The surface this binder covers on its target, a MarR family transcriptional regulator with acetyltransferase activity, combines helices rich in arginine, lysine and serine with loops that expose hydrophobic side chains and backbone groups. The binder is a three-helix miniprotein of 82 residues. All structures and binding effects here are computed, not measured.

Target sequence: MSPDPSLVEAIRTVSREMVRELGFMGGNFAGTDLSPSAVHALIEIERGGITARDLGARLHLEKSSVSRMLRKLVQSGDVGEAVSEHDARVKRLFLTPAGKKRVAGIHAFARAQVMEALGRLARGQDRIVLDGMRLYTAALKQR

Starting binder: SGGDAAERAENTAQDIKKYEKLIALLKKLIENGTPIEQVEPEEQFALGDLRFEDEDDEMSEEVKALLREAKALLAEWMKQNQ

Each mutant is compared with the template, the best design so far. Target residues are always labelled as such; all others belong to the binder.

Does D15E raise binding?

Result: It doesn't; predicted binding is flat. In helix 1, D15 hydrogen-bonds to target S64 and forms a salt bridge with target R68. The longer glutamate gives up the hydrogen bond but keeps the bridge, which may be what matters more. D15 stays.

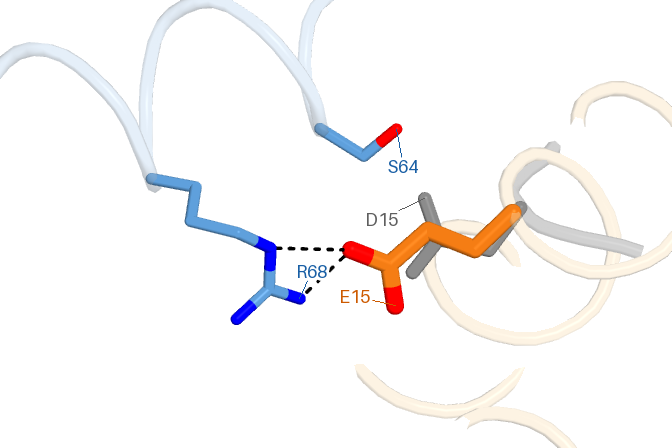
D15E beside target S64 and R68, with the old side chain gray, the new one orange and target residues blue. Dashes in these pictures mark polar contacts in a single prediction; only those that persist from model to model count as bonds in the text.

Does D15W give better affinity than the template has?

Result: No, poorer predicted affinity. Tryptophan still hydrogen-bonds to target S64 and lies against target R68, but cannot pair with its charge. New bridges from E53 and D56 to that arginine apparently fail to compensate.

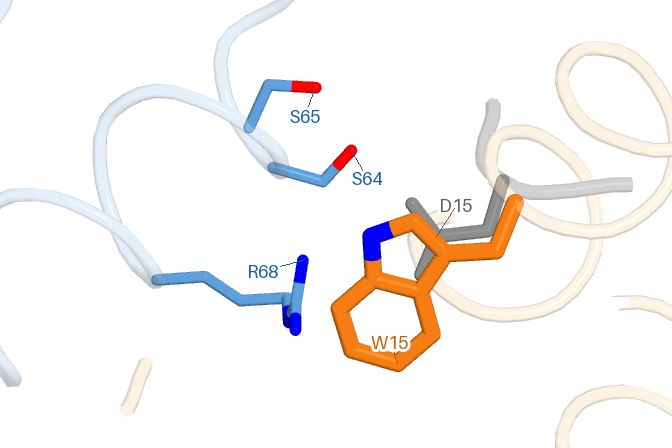
D15W with target S64, S65 and R68.

Would F45Y likely compromise the binder's hold?

Result: Unlikely; the modelled hold tightens. This helix 2 ring nestles among target F24, P36, S37 and H40. Tyrosine preserves those contacts and adds a hydrogen bond to target H40, the probable source of the gain. F45Y enters the template.

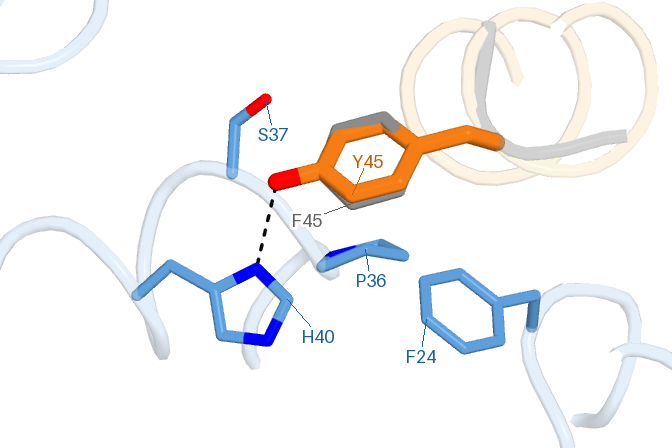
F45Y among target F24, P36, S37 and H40.

Does binding rise after D49R?

Result: No, it is predicted to fall sharply. D49, in helix 2, hydrogen-bonds to both the backbone and side chain of target S37. The mutant cannot be placed reliably on the target, so its contacts are unknown; a long, positive side chain plausibly suits neither the space nor the bonding.

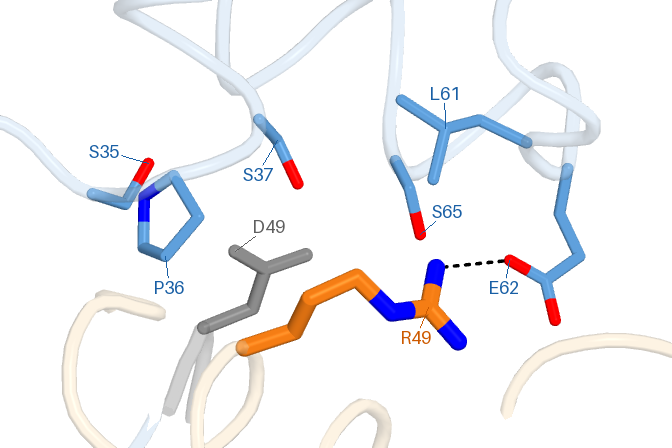
D49R near target S35, P36, S37 and E62.

What does D56I do to affinity?

Result: It leaves computed affinity about unchanged. This loop residue loses its salt bridge to target R71 but still touches target R68, which gains a bridge from E53. One pairing may offset the other. The template keeps D56.

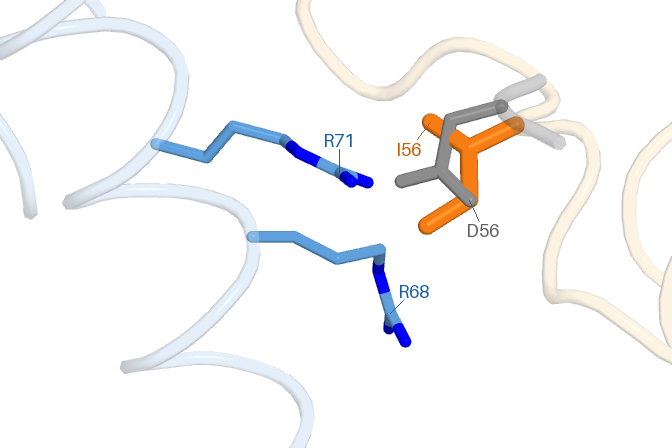
D56I with target R68 and R71.

Does D49A raise binding?

Result: It doesn't; it greatly lowers predicted binding. Alanine cannot make aspartate's hydrogen bonds to target S37, and Y45 loses its packing against target H40, though it gains a bond to the target S37 backbone. Since small and large replacements both fare badly, the aspartate's own bonding seems important.

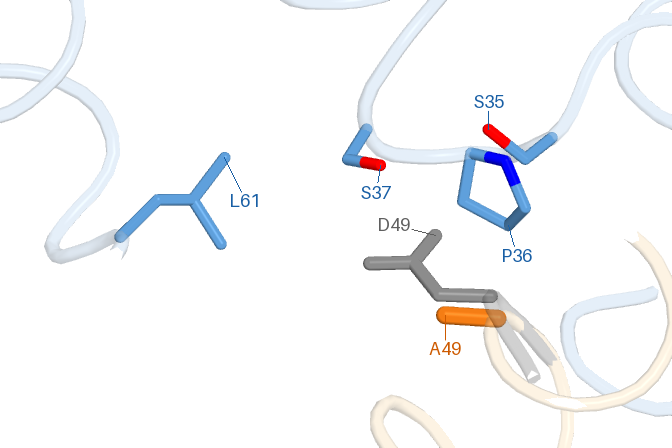
D49A near target S35, P36, S37 and L61.

Does E40Q improve on the template's affinity?

Result: No, modelled affinity is poorer. From the loop before helix 2, E40 forms salt bridges with target R12 and R16. Glutamine, similar in size but neutral, only grazes them, which points to charge as the useful property.

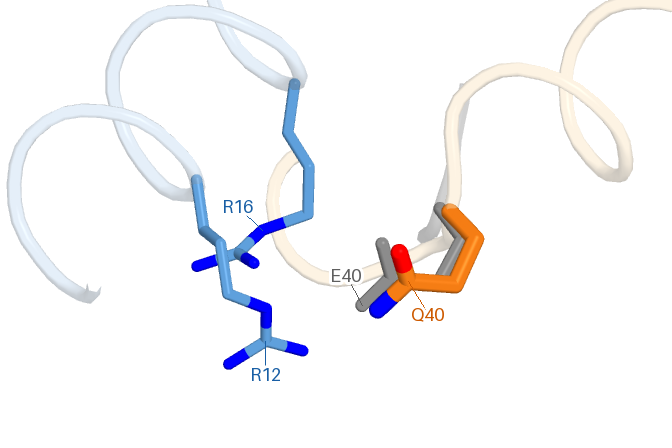
E40Q facing target R12 and R16.

Would Q44Y+R51L likely weaken the binder's grip?

Result: Yes, a weaker grip is predicted. In helix 2, Q44 hydrogen-bonds to the backbone of target R16 and R20, and R51 to that of target M25 and G26. Both replacements trade these bonds for packing around target M25. Hydrophobic contact seems a poor substitute, though neither swap is tested alone.

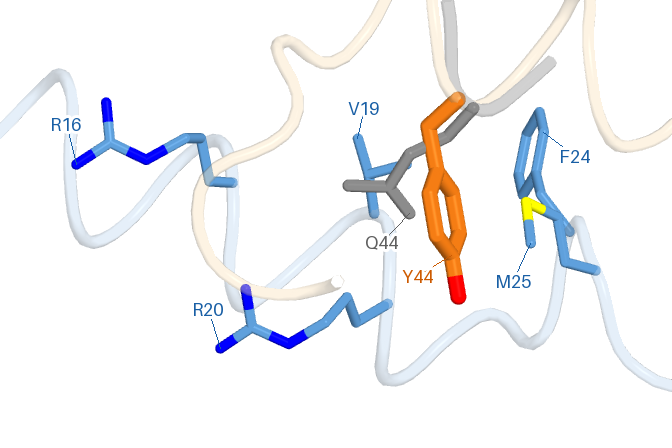
Q44Y among target R16, V19, R20, F24 and M25.

Does binding rise after Q14V+L47V?

Result: No, computed binding falls. In helix 1, V14 touches target E62 but lacks glutamine's hydrogen bond to the target S64 backbone. In helix 2, V47 still meets target M25, while M78 loses its contact there. Either swap could be responsible.

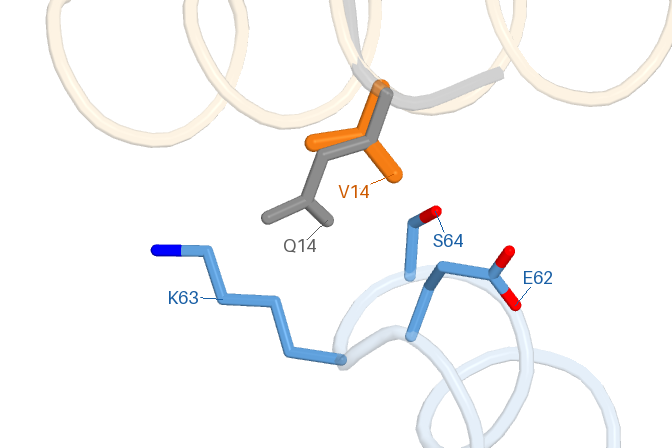
Q14V beside target E62, K63 and S64.

What does E53A do to affinity?

Result: Predicted affinity stays about level. Loop residue E53 only brushes target R68 in the template, so probably little is lost when alanine makes no lasting contact. D56 picks up a salt bridge to that arginine. The swap is not kept.

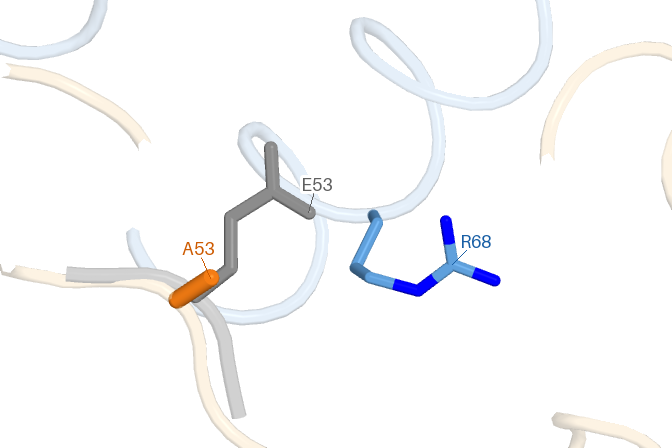
E53A near target R68.

Does D15H+G48Y raise binding?

Result: It doesn't; predicted binding drops steeply. Histidine removes the negative charge facing target R68, while tyrosine adds bulk in helix 2, where G48 lies close to target F24, M25 and P36. Both could hurt, but the modelled complex is too uncertain to show how.

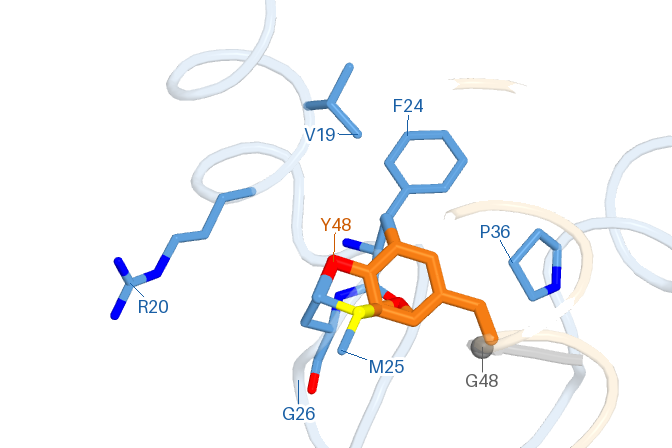
G48Y near target F24, M25, G26 and P36.

Does Q38E give better affinity than the template has?

Result: No, expected affinity is about equal. Either side chain at this loop position merely skims target R16, and the added charge forms no salt bridge. Q38 stays.

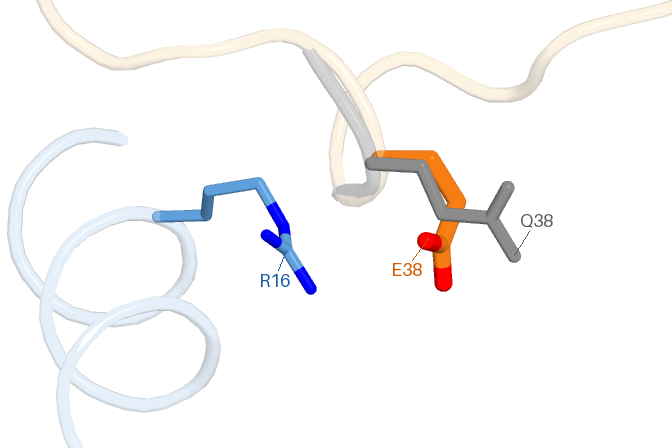
Q38E near target R16.

Would F52K likely compromise the hold on the target?

Result: Unlikely; the hold is predicted to tighten. In helix 2, F52 rests against target D33, L34 and S35. Lysine retains contact with target D33 and S35, keeps the backbone hydrogen bond to target K72 and adds a bond to the target G27 backbone. E58 also reaches target R71. The new bond and a positive charge near an aspartate may explain the gain. F52K joins the template.

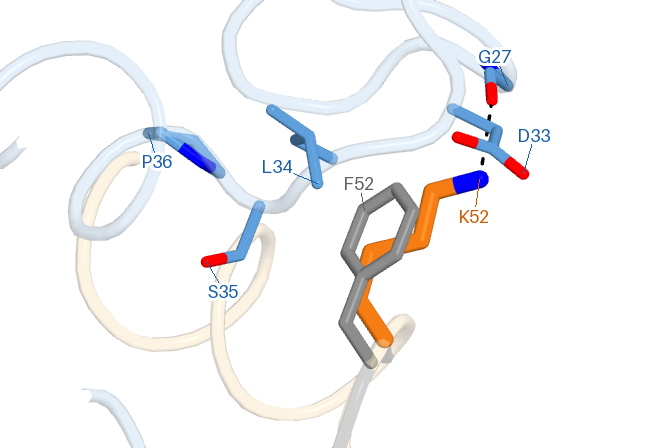
F52K beside target G27, D33, L34 and S35.

Does binding rise after D15W+W77D?

Result: No, modelled binding falls. W15 again forfeits the salt bridge to target R68, and in helix 3, aspartate loses the contact W77 makes with target M25. D15W is unfavorable by itself, so the cost of W77D remains unclear.

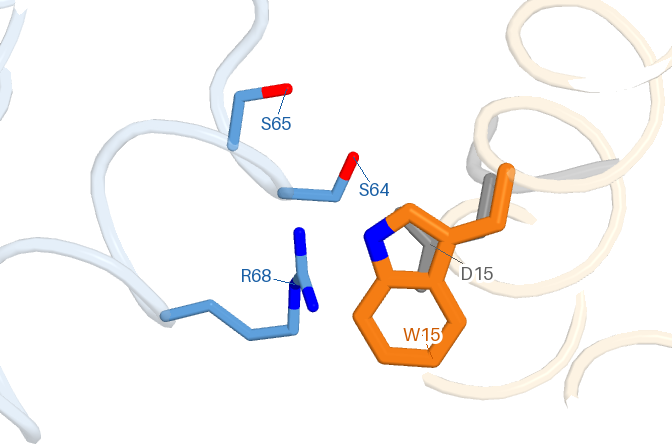
D15W beside target S64, S65 and R68.

What does I36V+Y45F do to affinity?

Result: It lowers predicted affinity. Loop residue V36 touches target R20 and M25 as isoleucine does, whereas F45 loses the hydrogen bond to target H40. The earlier F45Y mutant implicates the missing hydroxyl, although valine may contribute.

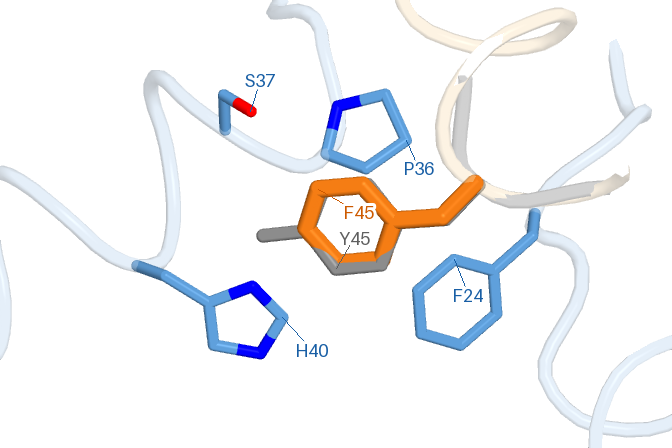
Y45F among target F24, P36, S37 and H40.

Does L47H+G48Y raise binding?

Result: It doesn't; computed binding is far lower. H47 loses leucine's contact with target M25. Y48 presses against target F24, M25 and P36, but Q44 and Y45 give up some of their contacts, suggesting crowding. Both mutants containing G48Y fare very badly, yet neither isolates it.

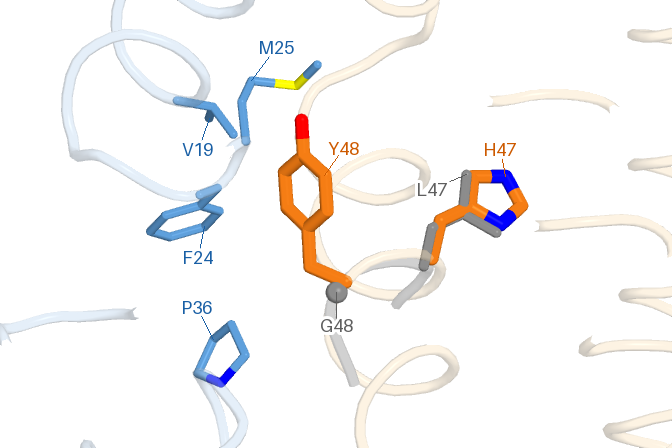
L47H+G48Y with target V19, F24, M25 and P36.

Does Y45S improve on the template's affinity?

Result: No, predicted affinity is poorer. Serine touches only target F24, leaving target P36, S37 and H40 behind. A hydroxyl apparently needs the ring to fill this site and carry it within reach of the histidine.

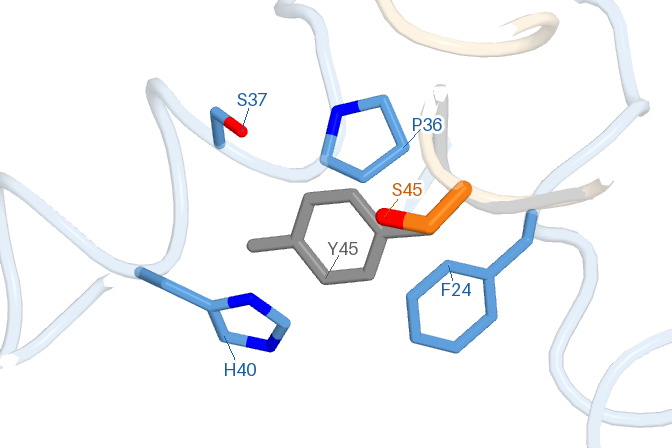
Y45S with target F24, P36, S37 and H40.

Would K18L+Y19F likely loosen the binder's hold?

Result: Unlikely; the computed hold tightens. In helix 1, K18 hydrogen-bonds to target S65 but puts a positive charge near target R68. Leucine removes both the bond and the charge, while Q14 and D15 gain packing against target S64 and R68, respectively. Position 19 scarcely meets the target with either ring. Relief of repulsion is plausible, but the swaps are not tested separately. Both enter the template.

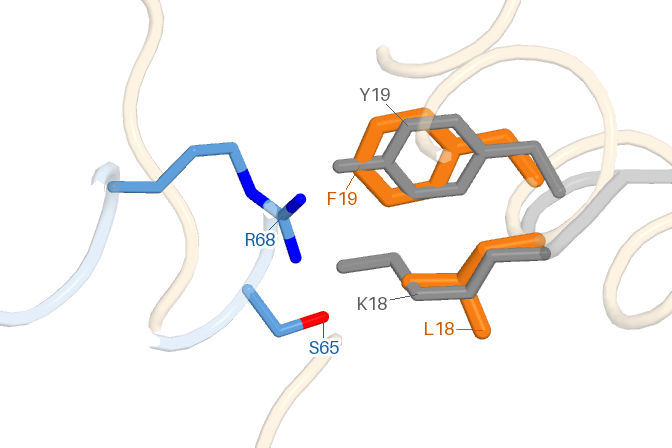
K18L+Y19F near target S65 and R68.

What does E37K do to affinity?

Result: It leaves predicted affinity essentially unchanged. Either residue at this loop position has only glancing contact with target R16 and R20, probably too little for the charge reversal to matter. E37 stays.

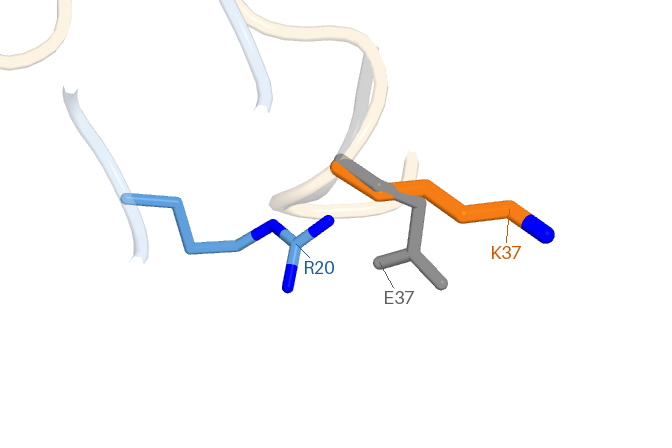
E37K near target R20.

The best design overall carries K18L+Y19F+F45Y+F52K. It is predicted to bind far better than the start, and its interface is modelled with confidence.

Final binder: SGGDAAERAENTAQDIKLFEKLIALLKKLIENGTPIEQVEPEEQYALGDLRKEDEDDEMSEEVKALLREAKALLAEWMKQNQ

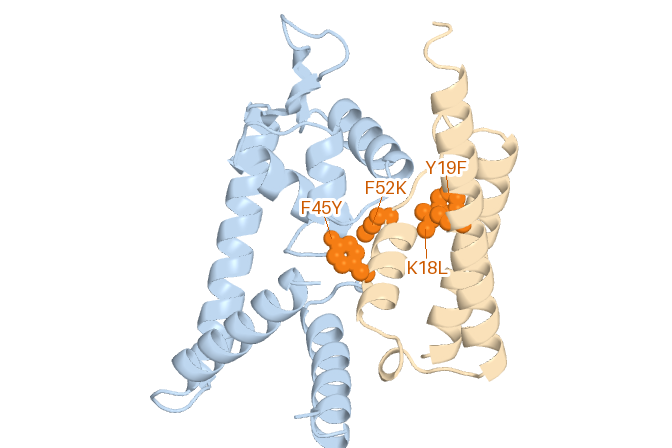
The final complex, with the target pale blue, the binder pale orange and side chains that differ from the start as orange spheres.

Against this target, the predictions favor a helix 2 that combines close fit with hydrogen bonds: tyrosine at 45 for target H40, aspartate at 49 for target S37, and lysine at 52 for the loop around target G27 and D33. They also favor acidic side chains at 15, facing target R68, and at 40, facing target R12 and R16. Paired swaps give less certain support for keeping the backbone-bonding Q14, Q44 and R51, leucine at 47, glycine at 48 and an uncharged residue at 18.

Loop positions 37, 38, 53 and 56 tolerate the swaps tried. The changes to avoid are replacing D49, stripping the ring or hydroxyl from Y45, neutralizing 15 or 40, and probably adding bulk at 48.